Engineer: What surface does this binder cover on its target, the phosphohistidine phosphatase SixA from Ketobacter?

Target: MRHGDAESSARTDSERPLSEQGKAEAASMVQYLIAEPPVNLLVSPYLRAQQTAAIVLSGLEKNGFKPDVQTTPNITPDDNPREIIAKLSDMSDGPLMIVSHNPFVSLLVSLLTQGHTQVGMAMATASIACVTADVWELGAADLHWYNTPSI

Starting design, an 88-residue minibinder: MPRERVEIVRIEYRQVPGPDGDRLRFTVYLLDERGEEHVREVSVPAEWGRFMNDDDIRSLVNDKVNRDFGLEADVDPDAPVERLPDER

Co-folded model of the target and the binder:
Amino acid sequence: MRHGDAESSARTDSERPLSEQGKAEAASMVQYLIAEPPVNLLVSPYLRAQQTAAIVLSGLEKNGFKPDVQTTPNITPDDNPREIIAKLSDMSDGPLMIVSHNPFVSLLVSLLTQGHTQVGMAMATASIACVTADVWELGAADLHWYNTPSI
Amino acid sequence: MPRERVEIVRIEYRQVPGPDGDRLRFTVYLLDERGEEHVREVSVPAEWGRFMNDDDIRSLVNDKVNRDFGLEADVDPDAPVERLPDER
Repeated sequence: MRHGDAESSARTDSERPLSEQGKAEAASMVQYLIAEPPVNLLVSPYLRAQQTAAIVLSGLEKNGFKPDVQTTPNITPDDNPREIIAKLSDMSDGPLMIVSHNPFVSLLVSLLTQGHTQVGMAMATASIACVTADVWELGAADLHWYNTPSI
Repeated sequence: MPRERVEIVRIEYRQVPGPDGDRLRFTVYLLDERGEEHVREVSVPAEWGRFMNDDDIRSLVNDKVNRDFGLEADVDPDAPVERLPDER
């Protein structure tokens, strides 16, 4: 999941909060998570990612789901998606959601589905790409679905 | 040693040739605590450009400047981001 739309005004980039549009975007995505609920969330330490995760978590909890939530320092904009891919096989059984930023999330989807980043789609704010694989290796995943906010 | 605090006040970028394919080269304009201007360069594979708007570029460049140069950079959220003509 990419964080929702963020305010352009803040003291630092990492402290840029969600806009009202970004909050509405994140809330609108809960419907897709209820159908295939994650058991774990990995969330970037940046405020816009934390706020996005808090909104979707609230919606999941209202529907009886209680995923584990972890702040993860290595999924910020300049971090290397290959590092998280190397760890996916060692993570818990069940659906995992990563809440992060472009280019990280878009590169991650491209690496998992194609094994390279030479072509791909830029993920929209608050969008969710769901990928499935038998093994978590470069190019071994299929894009199951991709949903964007309708608002 | 405390990291030097800087403000990123402008970003310019262009596509350039590289040994492993084309890259986006960012020219990053910094303002230090004395009000002096500095220039740094960072780069990414050219294909990453399709995944980023100007806000994504500001965030990426901020992180990269801090990592590559050991700085405490804070990007101005209104810092101009300008794509220049590609290098021939």

Analyst: Two binder helices and nearby loops cover a mostly loop-built surface. On the target, Pro103 and Leu107 form a nonpolar patch, Arg2 and Arg16 supply positive charge, and Asp78 and Asp79 supply negative charge. All structures and binding effects here come from computed models, not measurements.

Engineer: The binder's Glu47, in helix 1, hydrogen-bonds to target Thr117, and its Leu60, in helix 2, rests against target Asp78. Does Glu47Gln + Leu60Ile push predicted affinity up or down?

Analyst: Down. Ile60 adds contact with target Pro77 and Pro103, but Gln47 only grazes Thr117, and hydrogen bonds to target Asn102 and Asp78 disappear elsewhere. Those losses may outweigh the packing, so the starting sequence remains the working design.

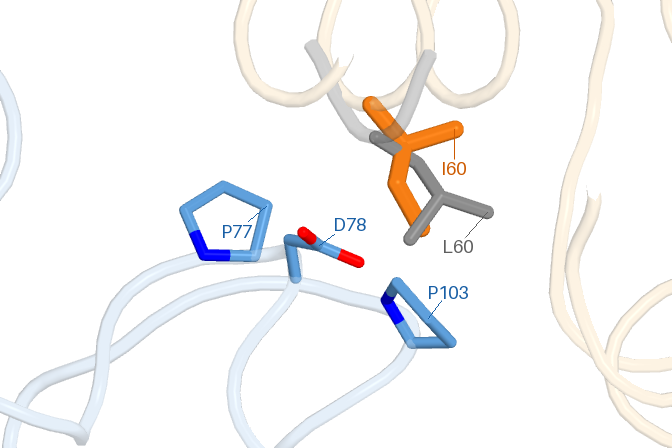
Leu60Ile beside target Pro77, Asp78 and Pro103, with the old side chain gray, the new one orange and target residues blue. Here and below, any dashes link polar atoms that lie close in one sampled model; the text counts only contacts that most of the models share.

Engineer: In helix 2, Asp56 forms a salt bridge with target Arg2, and Asp63 hydrogen-bonds to target Tyr46. Is Asp56Ser + Asp63His predicted to bind more strongly?

Analyst: No, much more weakly. His63 hydrogen-bonds to target Thr76 and Asp78, but Ser56 loses Arg2, and the binder's Lys64 loses its bridge to Asp78. The missing charge pairs are a plausible cause.

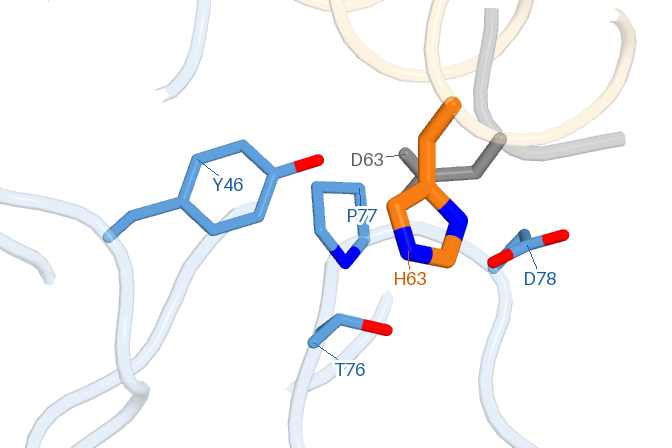
Asp63His with target Tyr46, Thr76, Pro77 and Asp78.

Engineer: Two binder loop residues, Met52 and Asp74, touch target Pro103 and Thr12 respectively. Good or bad for predicted binding: Met52Glu + Asp74Gln?

Analyst: Very bad. The mutant has no reliable pose, so its contacts are unknown. A charge against nonpolar Pro103 could be costly, though either change may be responsible.

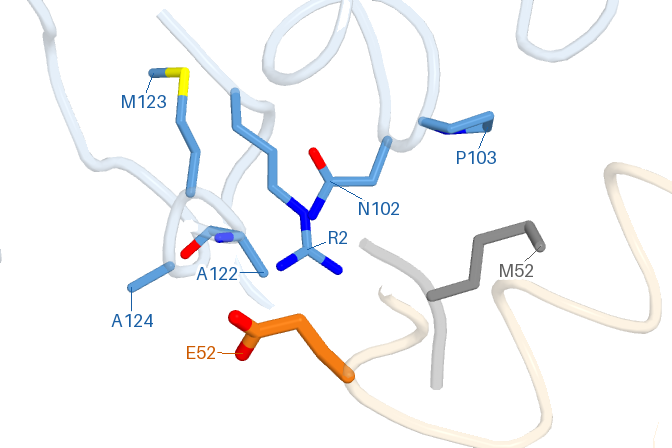
Met52Glu overlaid on the earlier pose, near target Arg2, Asn102 and Pro103.

Engineer: Glu47 bonds to target Thr117, and Ser59, in helix 2, to target Asp13 and Arg48. True or false: Glu47Leu + Ser59Arg strengthens modelled binding.

Analyst: False; it gets far weaker, with no trustworthy placement. Leucine's side chain cannot hydrogen-bond, and arginine may be too large and too positive for serine's spot beside Arg48.

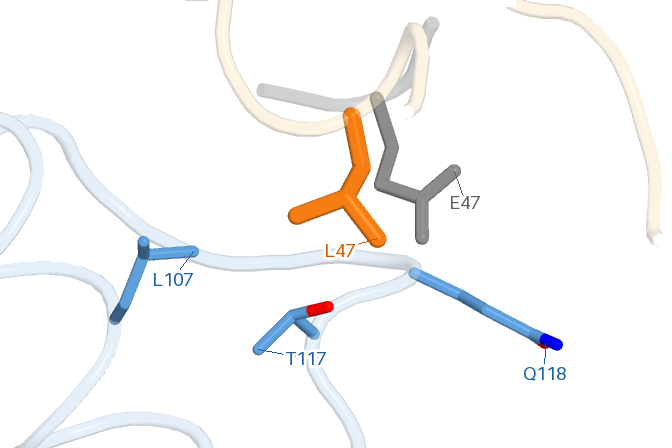
Glu47Leu overlaid on the earlier pose, near target Leu107, Thr117 and Gln118.

Engineer: In helix 1, Arg50 skims the target's loop around Gly120, while Phe51 lies against target Pro103, Ser106, Leu107 and Gly120 through Ala122. Would the binder fare better or worse after Arg50Gln + Phe51Leu?

Analyst: Better, by prediction, and this becomes the working design. Leu51 keeps the backbone hydrogen bond to target Asn102 and much of the packing, while Gln50 stays peripheral. A smaller hydrophobe may fit more easily, but the contacts show no clear cause.

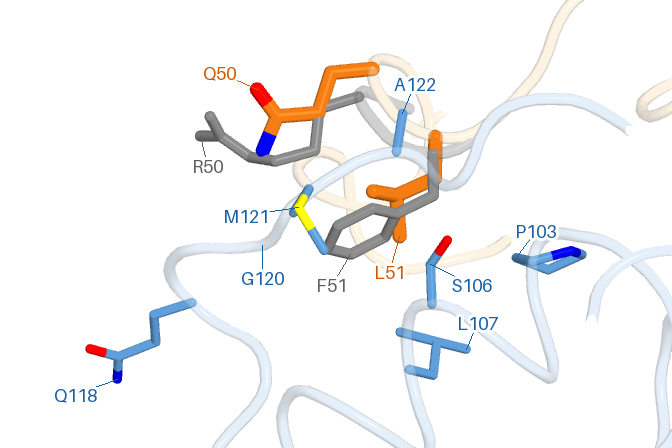
Phe51Leu and Arg50Gln with target Pro103, Ser106, Leu107 and Gly120 through Ala122.

Engineer: The binder's own Asn53 and Asp78 sit in loops, with no persistent target contact. What happens to binding with Asn53Asp + Asp78Asn?

Analyst: Predicted binding increases, and both changes carry forward. Asp53 joins Asp56 in pairing with target Arg2, whereas the binder's Asn78 merely brushes target Ser8. The new salt bridge is the likelier explanation.

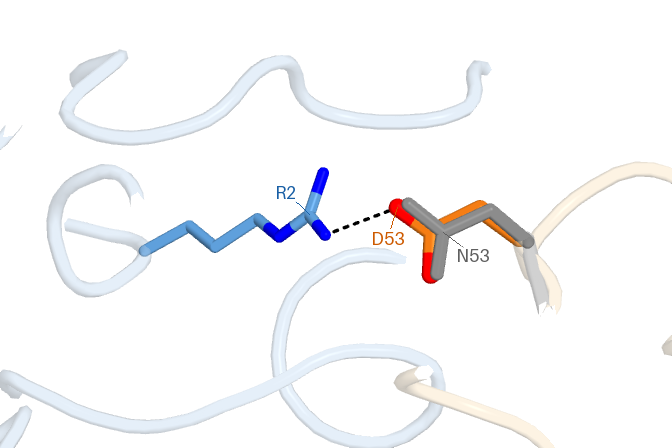
Asn53Asp beside target Arg2.

Engineer: Asp53 now pairs with target Arg2, and Arg67, in helix 2, bridges to target Asp78 and Asp79. Does Asp53Asn + Arg67Trp move predicted affinity up or down?

Analyst: Sharply down. Asn53 hardly reaches Arg2, and Trp67 finds no lasting contact. Both changes remove a charge that complements the target, which probably explains the drop.

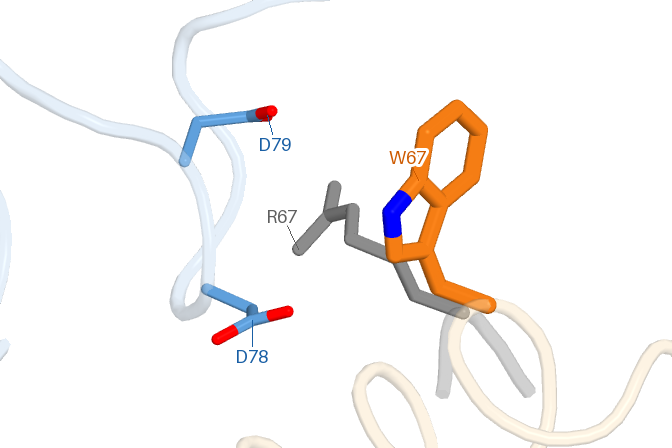
Arg67Trp with target Asp78 and Asp79.

Engineer: Gln50 lightly touches the target's Gln118 to Gly120 stretch, and Met52 leans on target Pro103. Is Gln50Thr + Met52Tyr expected to bind more strongly?

Analyst: No, far more weakly, and its pose is uncertain. Both mutants replacing Met52 fare badly, so a flexible, nonpolar chain may suit that spot. Threonine could also unsettle helix 1.

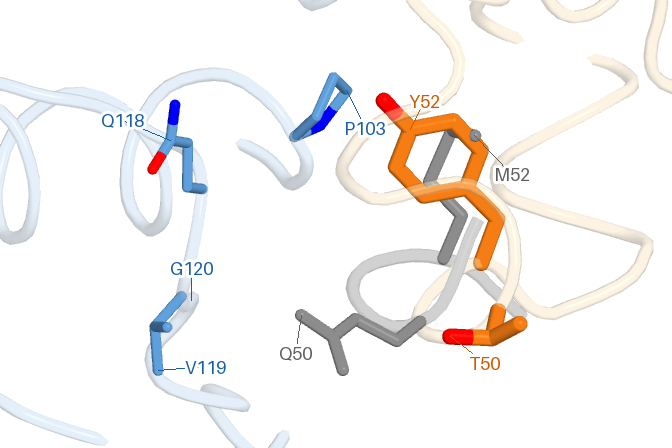
Gln50Thr and Met52Tyr near target Pro103, Gln118, Val119 and Gly120.

Engineer: Trp48, in helix 1, covers target Pro103 and Leu107, while Asp56 contacts target Arg2 and Asn102. Is Trp48Thr + Asp56Gln good or bad in the models?

Analyst: Very bad, with no dependable binding position. Threonine offers much less nonpolar surface and glutamine has no charge for Arg2, so either could be to blame.

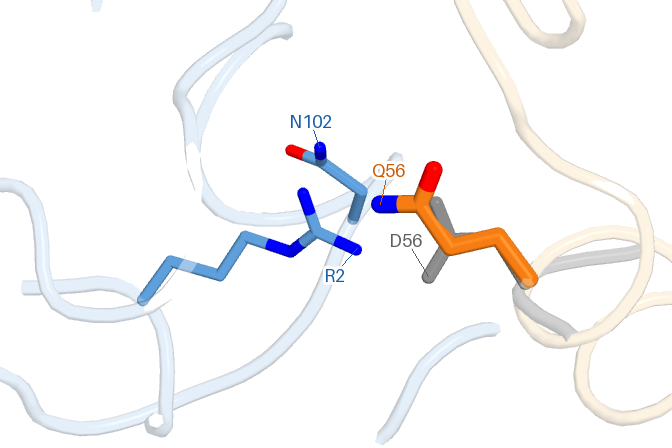
Asp56Gln overlaid on the earlier pose, near target Arg2 and Asn102.

Engineer: In helix 2 of the working design, Asp55 pairs with target Arg16, and Leu60 touches target Asp78 and Pro103. True or false: Asp55Asn + Leu60Arg strengthens predicted binding.

Analyst: False; it weakens greatly, and the complex cannot be placed with confidence. Arginine may be hard to accommodate against Pro103, although neutralizing Asp55 could contribute.

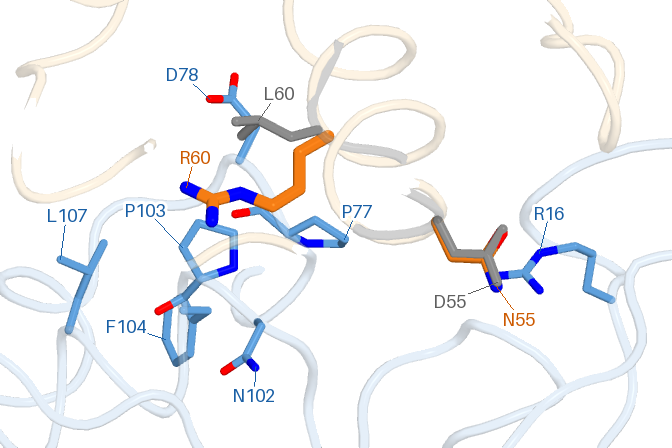
Leu60Arg and Asp55Asn overlaid on the earlier pose, near target Arg16, Asp78 and Pro103.

Engineer: Trp48 sits on the target's nonpolar patch, and Lys64, in helix 2, bridges to target Asp78. Would binding be better or worse after Trp48Asp + Lys64Arg?

Analyst: Much worse, the models suggest. Arg64 preserves the bridge, but Asp48 touches only Leu107, losing Pro103. Trading a broad ring for a small charged group seems the likelier problem.

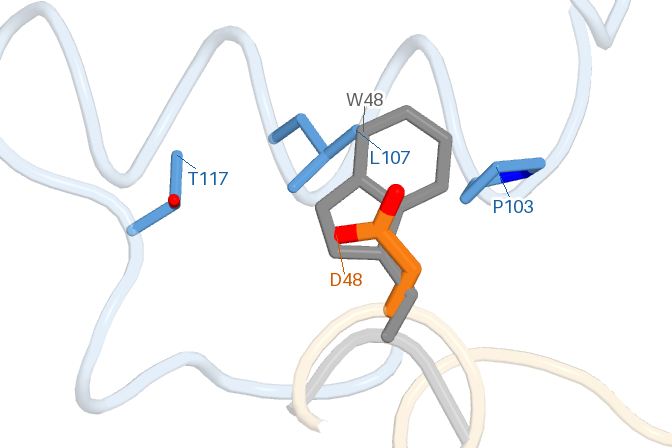
Trp48Asp with target Pro103, Leu107 and Thr117.

Engineer: Asp56 pairs with target Arg2, and Asp74 rests on target Thr12. What happens with Asp56Asn + Asp74Glu?

Analyst: Computed binding decreases steeply. Glu74 still touches Thr12, and Asn56 touches target Asn102, but its Arg2 bridge is gone. Asparagine is nearly aspartate's shape, so charge appears to matter here, consistent with the serine and glutamine mutants.

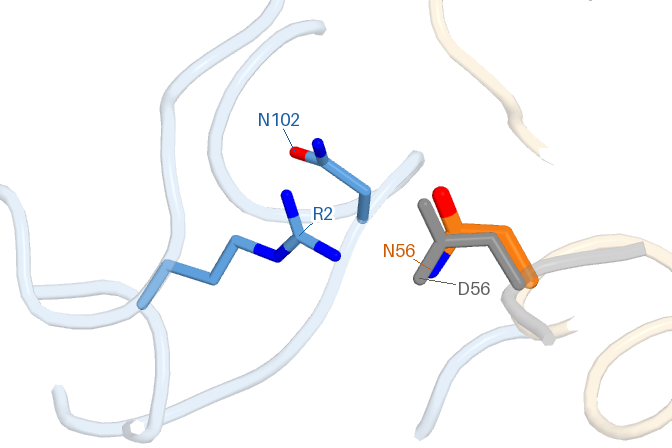
Asp56Asn with target Arg2 and Asn102.

Engineer: Trp48 contacts target Pro103 and Leu107, and Ser59 bonds to target Asp13 and Arg48. Does Trp48Met + Ser59Asn send predicted affinity up or down?

Analyst: A long way down, leaving no credible pose. Both keep the general character of the originals, so size may matter: methionine covers less, and asparagine needs more room.

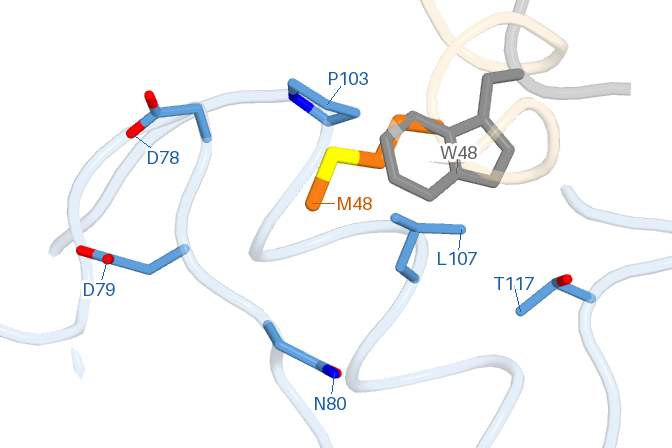
Trp48Met near target Asp78, Pro103, Leu107 and Thr117.

Engineer: Asp63 bonds to target Tyr46 and touches target Asp78, while the binder's loop residue Glu72 has no regular contact. Is Asp63Gly + Glu72Asp predicted to bind more strongly?

Analyst: No, it appears comparable, so the working design stands. Gly63 scarcely meets Asp78, Asp72 stays clear of the target, and Lys64 loses its bridge. Perhaps removing an acid beside target Asp78 offsets the lost bonds.

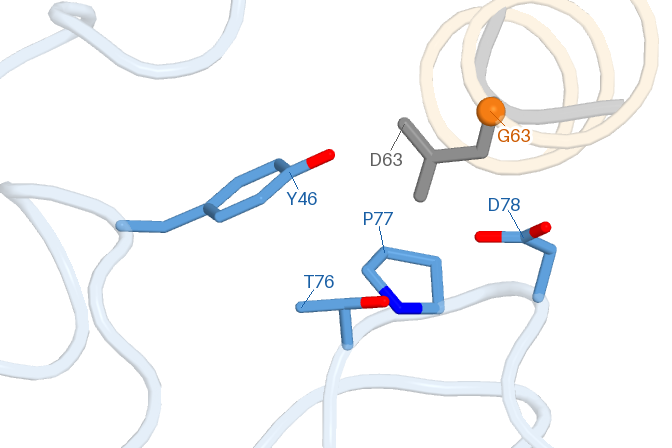
Asp63Gly with target Tyr46, Thr76, Pro77 and Asp78.

Engineer: Asp55 bridges to target Arg16, and the binder's loop residue Val75 touches target Asp13. Good or bad for modelled binding: Asp55Leu + Val75His?

Analyst: Neither, and it is not carried forward. Leu55 trades the bridge for contact with target Ser8. His75 hydrogen-bonds to the target backbone at Ser8 and Arg11 and lies against Thr12, Asp13 and Arg16. Gains and losses may cancel.

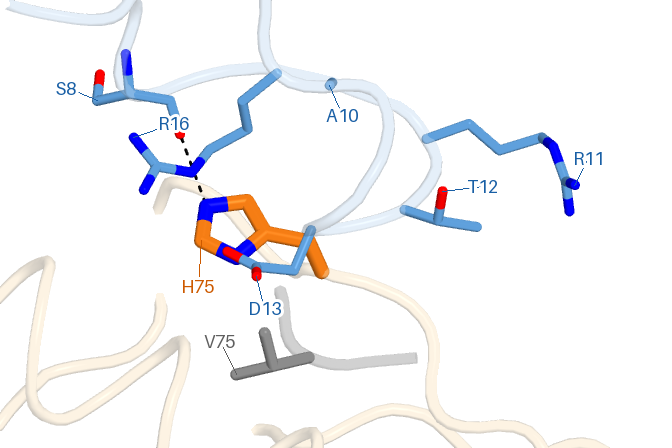
Val75His with target Ser8, Arg11, Thr12, Asp13 and Arg16.

Engineer: Glu47 now rests against target Gln118, and Asp55 still pairs with Arg16. True or false: Glu47Arg + Asp55Glu strengthens predicted binding.

Analyst: False; it gets weaker. Arg47 keeps the Gln118 contact and Glu55 keeps the bridge, but the longer acid comes close to target Asp5. That repulsion is one possible cause.

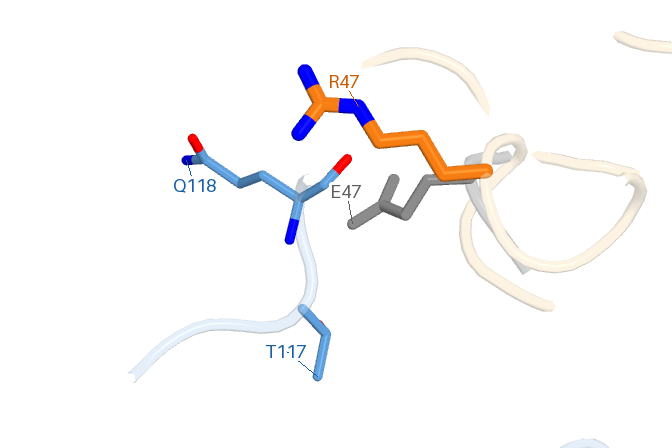
Glu47Arg with target Thr117 and Gln118.

Engineer: Trp48 covers target Pro103 and Leu107, and Leu51 fits against target Ser106, Leu107, Gly120 and Ala122. Better or worse after Trp48Phe + Leu51Gln?

Analyst: Far worse, by prediction. Phe48 loses Pro103, and Gln51 retains its backbone bond to target Asn102 but packs only against Ser106. The nonpolar patch probably needs fuller cover than a smaller ring and a polar amide provide.

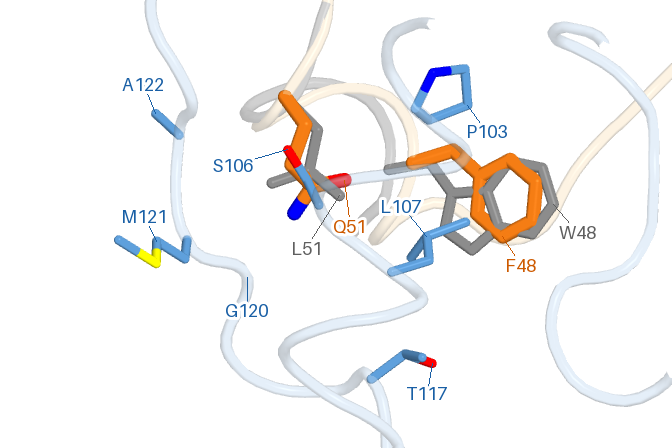
Leu51Gln and Trp48Phe with target Pro103, Ser106, Leu107, Gly120 and Ala122.

Engineer: Asp63 bonds to target Tyr46 beside target Asp78, and Asp74 touches target Thr12. What happens to binding with Asp63Gln + Asp74Asn?

Analyst: It is predicted to increase, making this the working design. Gln63 gives up Tyr46 for hydrogen bonds to target Thr76 and the backbone of Asp78, while Asn74 stays on Thr12. A neutral amide may suit this acidic loop, though histidine makes similar bonds in a mutant that fares poorly alongside Asp56Ser, and Asn74 may share the credit.

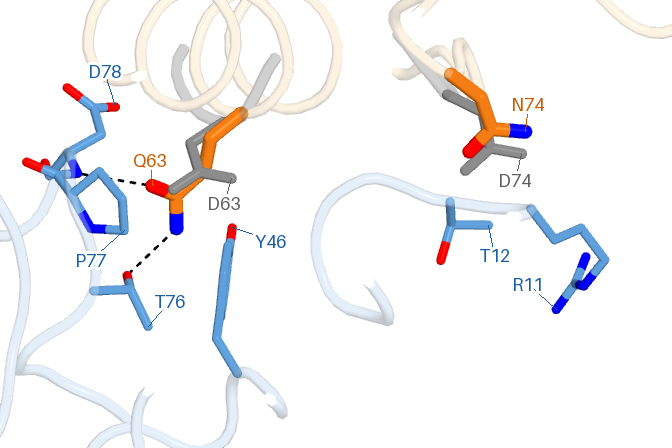
Asp63Gln and Asp74Asn with target Arg11, Thr12, Tyr46, Thr76, Pro77 and Asp78.

Engineer: Which design is best overall?

Analyst: That one, carrying Arg50Gln + Phe51Leu + Asn53Asp + Asp63Gln + Asp74Asn + Asp78Asn. It is predicted to bind far better than the start, with a confidently modelled interface.

Final design: MPRERVEIVRIEYRQVPGPDGDRLRFTVYLLDERGEEHVREVSVPAEWGQLMDDDDIRSLVNQKVNRDFGLEANVDPNAPVERLPDER

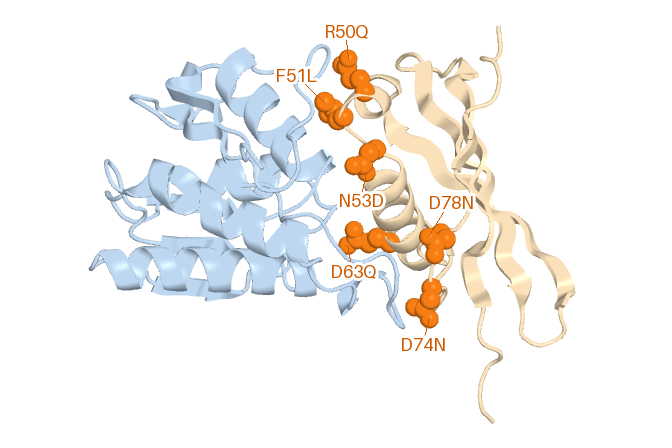
The final complex, with the target pale blue, the binder pale orange and side chains that differ from the start as orange spheres.

Engineer: So what does this target want from a binder?

Analyst: The predictions favor nonpolar cover for the target's Pro103 and Leu107 patch, supplied by the binder's Trp48, Leu51, Met52 and Leu60. Around it they favor matched charges: binder Asp53 and Asp56 for target Arg2, and binder Lys64 and Arg67 for the target's Asp78 loop. A small, polar Ser59 suits target Asp13 and Arg48, and a neutral Gln63 suits target Thr76 and Asp78. Binder positions 55 and 63 show some tolerance.

Since the changes come in pairs, each preference is an inference. With that caution, the predictions argue against shrinking Trp48, neutralizing Asp56, enlarging Ser59, removing Arg67's charge, or putting charged or polar groups against the nonpolar patch.